# Mutations at the interface of a minibinder with a NodB homology domain

The surface that the binder covers on this NodB homology domain-containing protein consists mostly of loops, bordered by short stretches of helix and strand. The binder is a 64-residue miniprotein. All structures and binding outcomes here are computed, and none has been measured.

Target sequence: MVPVLTKVPTEQKVVFVTIDDGAIKRDSDLALLEKNGIKASLFLAHNFIAGSSDFYRKYTAAGHLIENHTMTHNLDFIHLSYEQQKAEICGMADFEEQQFGRRPVFFRPPGGPYTMAIRKAVAECGMKAIVDWETKANAGGMDYQVGAGLRPGDIVLMHFRTEFPDDLAAFLKAQKAAGLKVVLLEDYLATP

Starting binder sequence: MEESEEYEVYFPKFLKHQIEKIKELLKKNGLDSVKVSYDPENNSLKFVAKDEEELSKLVKLLRD

Predicted structure:
Amino acid sequence: MVPVLTKVPTEQKVVFVTIDDGAIKRDSDLALLEKNGIKASLFLAHNFIAGSSDFYRKYTAAGHLIENHTMTHNLDFIHLSYEQQKAEICGMADFEEQQFGRRPVFFRPPGGPYTMAIRKAVAECGMKAIVDWETKANAGGMDYQVGAGLRPGDIVLMHFRTEFPDDLAAFLKAQKAAGLKVVLLEDYLATP
Amino acid sequence: MEESEEYEVYFPKFLKHQIEKIKELLKKNGLDSVKVSYDPENNSLKFVAKDEEELSKLVKLLRD
């Protein structure tokens, strides 16, 4: 079974940006990330991005990595049969390989919940971890589960919503205040 | 390590210090029979419902 990560246990002054969904597509969001030198892990769902692979290839060309958020983004995911859960996870992994030339290494469950069976299915589909968060940028502000600021190793959740520019601005302010460097989660966890 | 339980679910977005607040929320929503514990291995709250109907209500209440 794969581990579940809510924060990377490190004392290095790094922070990780993760962005969910993909239903709202704006070139300005990509431009804003590029302007600020941010590379992110994108947990995208097949049904939100199908037919839009060229749009998301702009993200991969810019150094962002696409990760697994299921085929359908079904909020009743935990109630699906094991075979259906595996089809949701493995199917998205196959789609990502076909469209972007890379299989995902991380999974994020729709709506947040998971089971032991889901952890097993994630491993069987070739992923290394479930990635969640303890901090998010939302509604133009920062939301911390612990303390009042960003910590070394925090995994930060954002969404490509209408508010994304305000959320990114709030994150950048918090990042500067904490003295943390944004690093791509996949690169950091791949280092031996 | 406990074996998996029928009608169990984990939510990693709720931290250990929120367990009493979550229990109060469950009680207010008629879900006080749901067992809540902290899983330190995965830094998640574990929920065990009595049946599938209670599990469904629980997930709809707590999901993001």

In the starting model, binder Y10 forms a backbone hydrogen bond with target Y114, in the loop that runs from G111 to T115. The binder's second helix lies against target I78 and H79, while its loop at positions 12 to 15 reaches target D132, E134 and Q145. Each variant is made from, and compared with, the best design so far, called the parent.

## The rim around target M116 and H79

The first variant combines D39Y, in the binder's second strand, with E52Y, in its second helix. Neither acidic residue has a steady target contact. With both tyrosines in the sequence, predicted affinity is higher, and this variant becomes the parent.

Y39 packs on target M116 and Y52 on target H79. Nearby, binder E41 gains a salt bridge with target R119 and binder N42 a hydrogen bond to target Y114, although binder D64 loses its salt bridge with target K136. The rings probably cover surface that the short carboxylates left exposed, but their separate contributions are unknown.

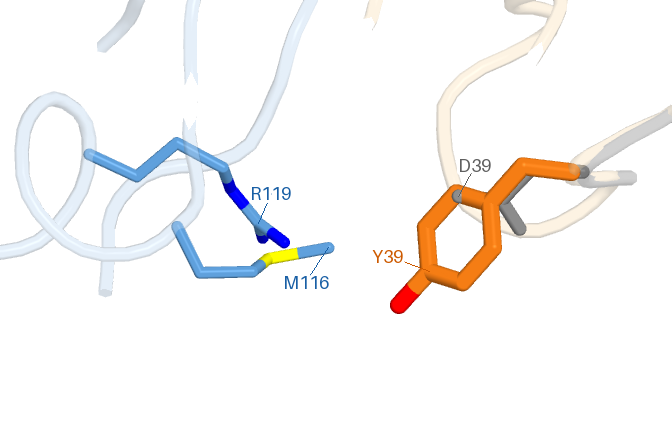
D39Y beside target M116 and R119, with the old side chain in gray, the new one in orange and target residues in blue. Only one of the repeated predictions is pictured each time, with dashes for its possible hydrogen bonds; only those that persist from model to model count as bonds in the text.

## The binder's loops and C-terminus

L15G and N42D alter two binder loops. L15 rests on target E134 and Q145, while N42 packs on target V4 and hydrogen-bonds to its backbone and to target Y114. Compared with the parent, the pair produces much looser modelled binding and is dropped.

G15 only grazes Q145. D42 keeps the Y114 bond and takes over the R119 salt bridge from binder E41, but loses the bond to the V4 backbone. Lost packing, a more flexible loop and the missing hydrogen bond could all contribute.

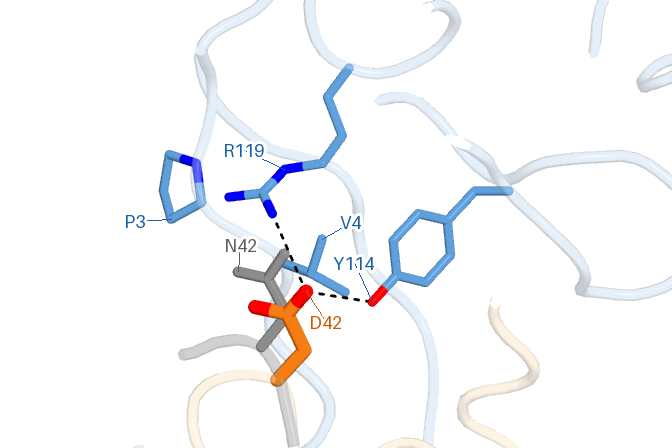
N42D with target P3, V4, Y114 and R119.

V9A shortens a first-strand residue that lies against target I78. It comes with K13H, at a loop position whose backbone bonds to target D132. Relative to the parent, these mutations make the predicted interaction neither stronger nor weaker, and neither is kept.

A9 retains only marginal contact. H13 packs on target G112 and W133, and its backbone bonds to target Q145. A small loss may offset a small gain, or both mutations may matter little.

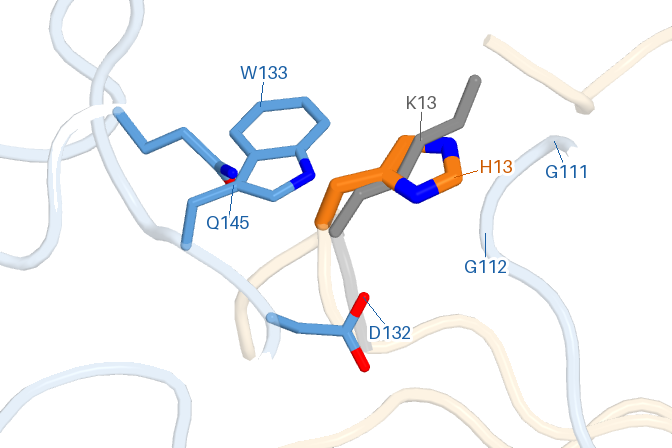
K13H with target G111, G112, D132, W133 and Q145.

The next variant carries P12L and R63E. Binder P12 sits against target V4, Y114 and D132. Binder R63 packs on target L75 and G111, bonds to the L75 backbone and forms a salt bridge with target D76. With these mutations in place, expected affinity is far lower, and the parent stands.

The model cannot place this variant reliably, so its contacts are unknown. Glutamate would plausibly repel D76, and leucine would remove proline's restraint on the loop, but either could be responsible.

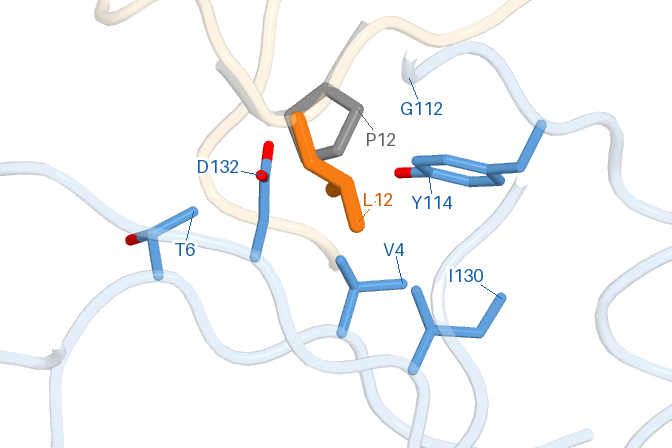
P12L, laid onto the parent's pose, with target V4, T6, G112, Y114, I130 and D132.

K13Q is paired with D64F, at the binder's C-terminus. Both old residues engage the target through their backbones, K13 with D132 and D64 with G111. The pair produces tighter predicted binding than the parent, and both mutations are carried forward.

Q13 hydrogen-bonds to target D132 and the G112 backbone, packs on both and on W133, and makes a backbone bond to Q145. F64 keeps the G111 bond and adds packing on G111 and W133. An amide that both donates and accepts hydrogen bonds seems suited to this polar site, as does a ring beside tryptophan, though the credit cannot be divided.

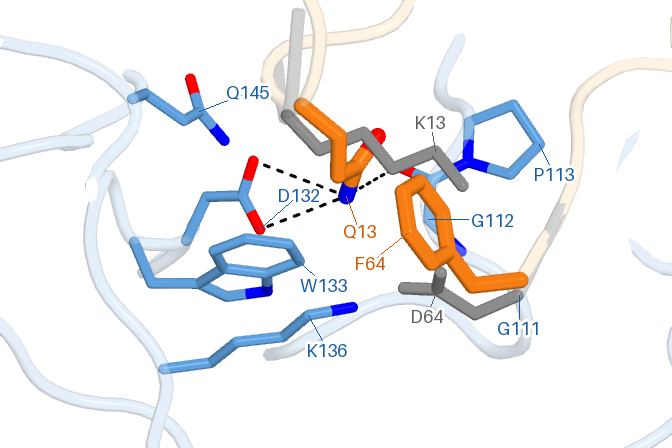
K13Q and D64F with target G111, G112, P113, D132, W133, K136 and Q145.

F14Y adds a hydroxyl to a binder loop residue that only brushes target Q145. The mutation makes the modelled interaction stronger, and this variant becomes the parent. Y14 is just as peripheral as F14, so the contacts do not explain the gain.

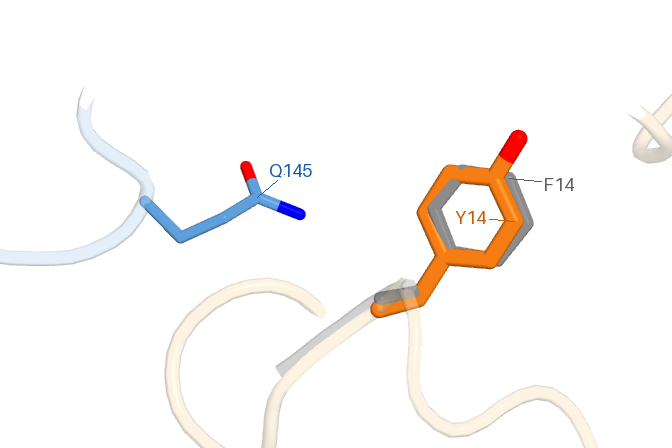
F14Y with target Q145.

## Around target Y114

Y10F removes the hydroxyl from the first-strand residue that pairs with the target Y114 backbone and packs on Y114 and M116. It is accompanied by S56K, at a second-helix position in slight contact with target H79. Once both are in the sequence, predicted affinity is much lower, and the variant is set aside. No reliable pose emerges, and this variant alone cannot show which mutation is responsible.

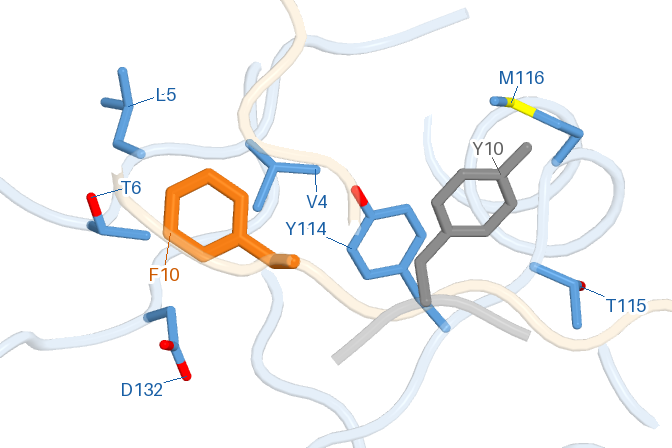
Y10F, laid onto the parent's pose, with target V4, L5, T6, Y114, T115, M116 and D132.

Y10F is next combined with Q18M, in the binder's first helix, where the parent's glutamine scarcely reaches target Q145. Compared with the parent, this pair produces far looser computed binding and is not kept.

M18 has no steady target contact, while F10 retains the contacts of Y10. The adjoining loop shifts, however: binder P12 exchanges target V4 for G112, and binder Q13 loses its hold on G112. Suspicion falls on Y10F, which this variant shares with the preceding one.

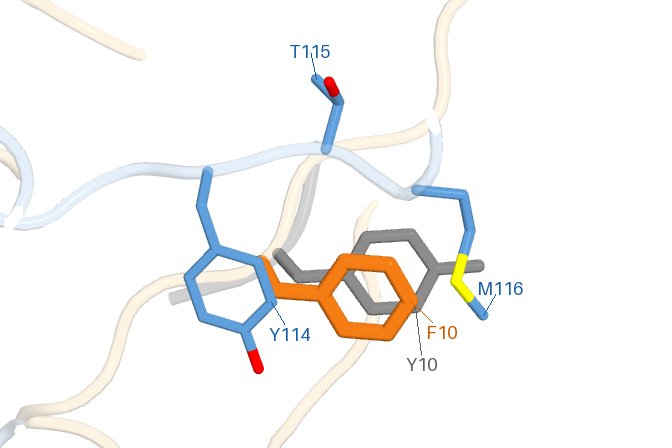
Y10F with target Y114, T115 and M116.

N42D alone replaces the binder amide that bonds to the target V4 backbone and to Y114. It makes the predicted interaction much weaker, so the parent keeps N42.

D42 again gains a salt bridge with target R119 and loses the V4 backbone bond, while binder S44 stops packing on Y114. Aspartate lacks asparagine's side-chain hydrogen-bond donor, and the new charge pair apparently cannot compensate. This mutation could thus account for the earlier loss with L15G, leaving the role of L15 unresolved.

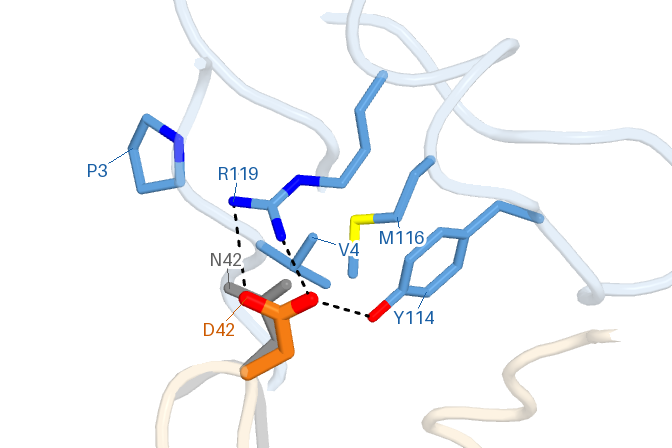
N42D with target P3, V4, Y114, M116 and R119.

E3K reverses a charge near the binder's N-terminus, away from any steady target contact, and is tested with Y10F at the Y114 and M116 site. With both present, expected affinity is far below the parent's, and neither is adopted.

K3 makes no steady contact either. Binder V9 gains packing on target I78 and binder F64 on target L157, but binder P12 and Q13 again let go of target V4 and G112, respectively. The repeated pattern points toward Y10F.

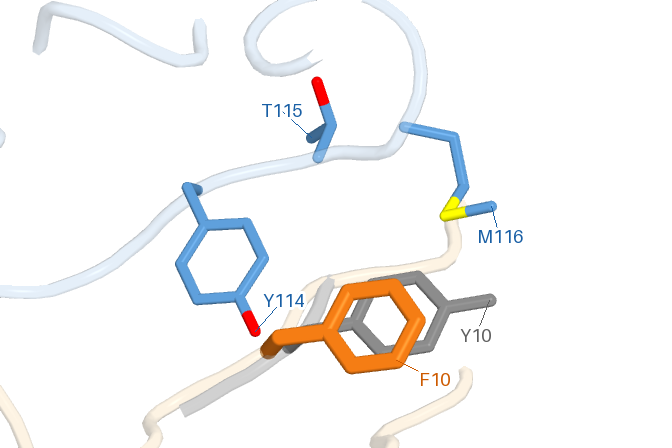
Y10F and the nearby target residues Y114, T115 and M116.

Y10F on its own tests the hydroxyl of the ring that lies on target Y114 and M116. It produces much looser predicted binding than the parent and is discarded.

F10 keeps the backbone bond and the packing, so its direct contacts do not explain the loss. Binder Q13 loses its bond to the target G112 backbone and its packing on D132. The hydroxyl may help position the neighboring loop, although that is an inference. Its removal is enough to account for the losses in the preceding Y10F pairs.

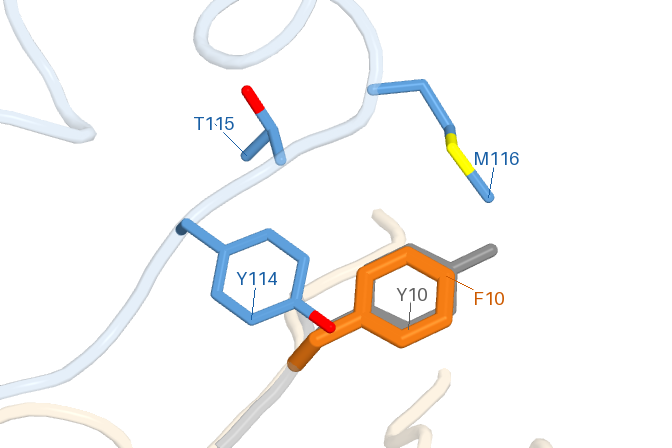
Y10F as a single mutation, with target Y114, T115 and M116.

Combining Y10F with N42D changes two binder residues that both hydrogen-bond to target Y114. Relative to the parent, the modelled interaction is far weaker, and the parent is retained.

D42 forms the R119 salt bridge and binder S4 picks up target M116. However, the N42 bond to V4, the Q13 bond to G112 and the S44 packing on Y114 are all gone. The defects of the single mutations appear to coexist, with neither rescuing the other.

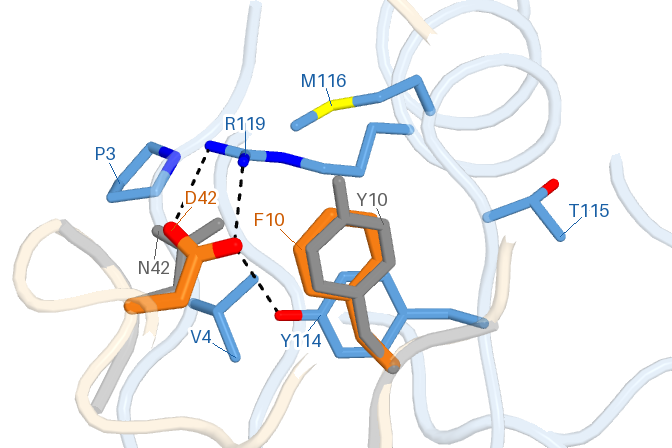
N42D and Y10F with target P3, V4, Y114, T115, M116 and R119.

## The target's G111–Y114 loop and W133

Q13Y and F64Q exchange the positions of an amide and a ring. Binder Q13 bonds to target G112, D132 and Q145, while binder F64 bonds to the G111 backbone and packs on W133. After the exchange, predicted affinity is lower, and the variant is dropped.

Y13 packs on G112 and W133 and bonds to the G111 backbone, but makes none of glutamine's hydrogen bonds. Q64 keeps the contacts of F64 and adds a bond to target K136. The thinner network at position 13 is a likely cause, though losing the ring at 64 may also count.

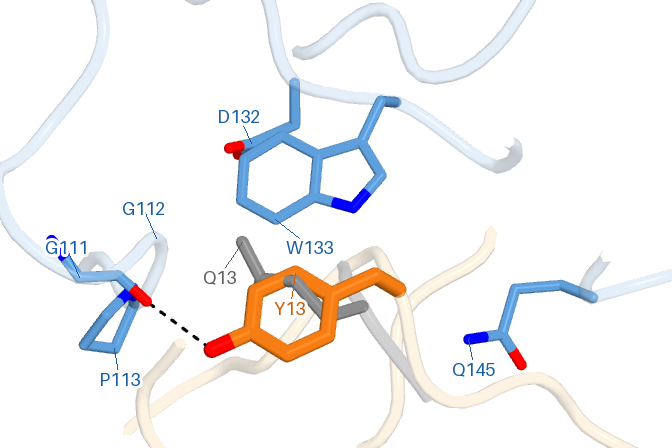
Q13Y with target G111, G112, P113, D132, W133 and Q145.

S44A removes a hydroxyl from the binder's third strand, where serine both packs on and hydrogen-bonds to target Y114. It produces far looser computed binding than the parent, so serine stays.

A44 hardly reaches Y114, and binder Q13 loses its bonds to target G112 and D132. The small hydroxyl probably anchors Y114 in a way that also keeps the nearby loop seated.

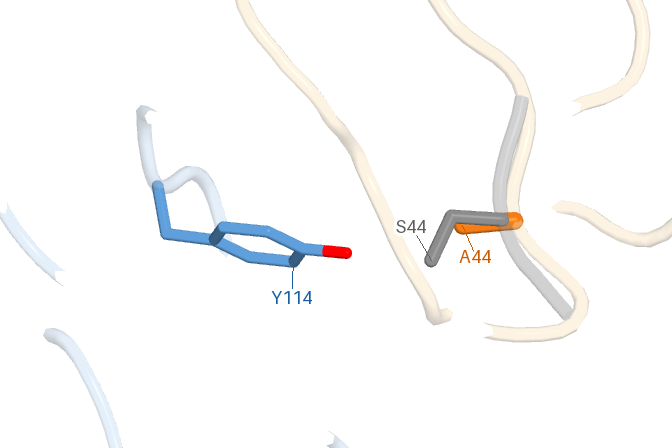
S44A with target Y114.

## The patch from target L75 to H79 and its neighbors

Y52R and V59A both lie in the binder's second helix, where Y52 rests on target H79 and V59 on target I78. Together they make the predicted interaction much weaker and are not carried forward.

R52 bonds to the H79 backbone in place of the ring packing, and A59 still touches I78 with a smaller side chain. Binder Q13 also loses its bond to target G112. Reduced nonpolar coverage is a plausible cause, but the two mutations are not separated.

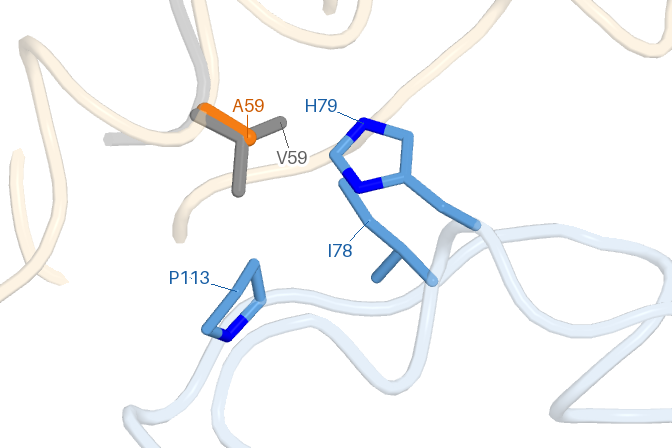
V59A with target I78, H79 and P113.

Q13E and R63A alter the binder amide that bonds to target G112 and D132, and the arginine that engages target L75, G111 and D76. With both in the sequence, expected affinity is far lower, and the parent is unchanged.

The model finds no dependable placement. E13 would bring a negative charge next to D132, and A63 cannot form the D76 salt bridge. Both variants that replace R63 lack a reliable pose, but each carries a second mutation.

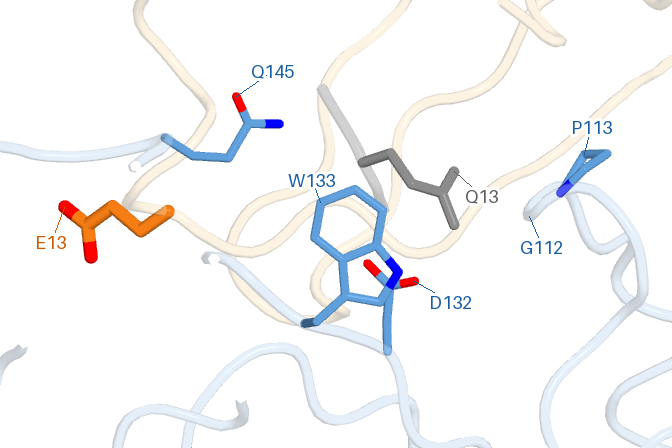
Q13E, laid onto the parent's pose, with target G112, P113, D132, W133 and Q145.

L55K places a charge in the second helix, at a leucine that packs on target I78 and H79. Compared with the parent, it produces looser modelled binding and is not kept.

K55 still touches H79 but loses I78, which binder V9 now contacts. A branched hydrocarbon probably fits this patch better than a flexible side chain whose charged tip prefers water.

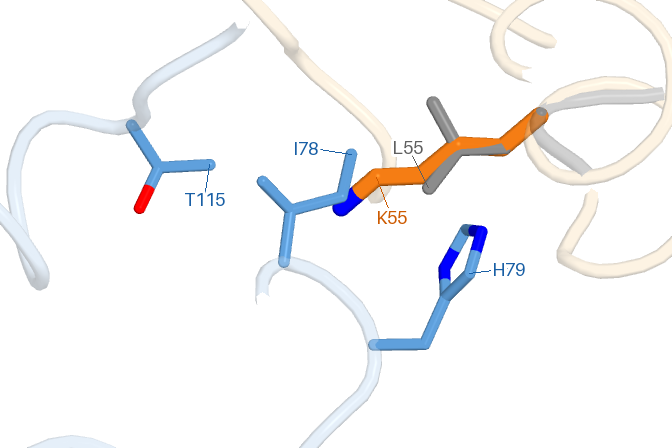
L55K with target I78, H79 and T115.

## What the predictions favor

The best design carries K13Q, F14Y, D39Y, E52Y and D64F. Its interface is modelled with confidence, and its predicted binding is far stronger than that of the starting binder.

Best binder sequence: MEESEEYEVYFPQYLKHQIEKIKELLKKNGLDSVKVSYYPENNSLKFVAKDYEELSKLVKLLRF

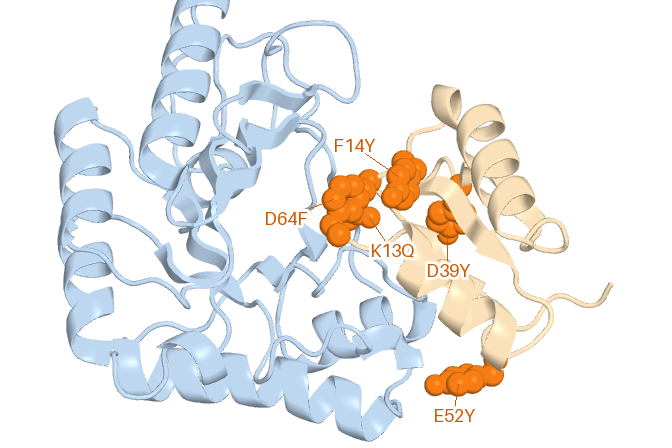
The whole complex, with the target in pale blue, the binder in pale orange and the side chains that differ from the start as orange spheres.

The predictions favor precise polar groups around target Y114: tyrosine at binder position 10, asparagine at 42 and serine at 44. Removing either hydroxyl, or turning the amide into a carboxylate, is enough to cause a large predicted loss. Glutamine at 13 appears to extend this network to target G112 and D132.

Around that center, the models favor nonpolar and aromatic coverage, with leucine at 55 on target I78 and H79. Mutations tested only in pairs support tyrosines at 39 and 52 against target M116 and H79, valine at 59 against I78, phenylalanine at 64 against W133, proline at 12, and arginine at 63 opposite D76. Tyrosine is preferred to phenylalanine at 14, for no evident reason at the interface.

The predictions argue against lysine on the I78 patch and, less directly, against acidic residues facing target D76 or D132. They also argue against trading an established hydrogen bond near Y114 for a new salt bridge.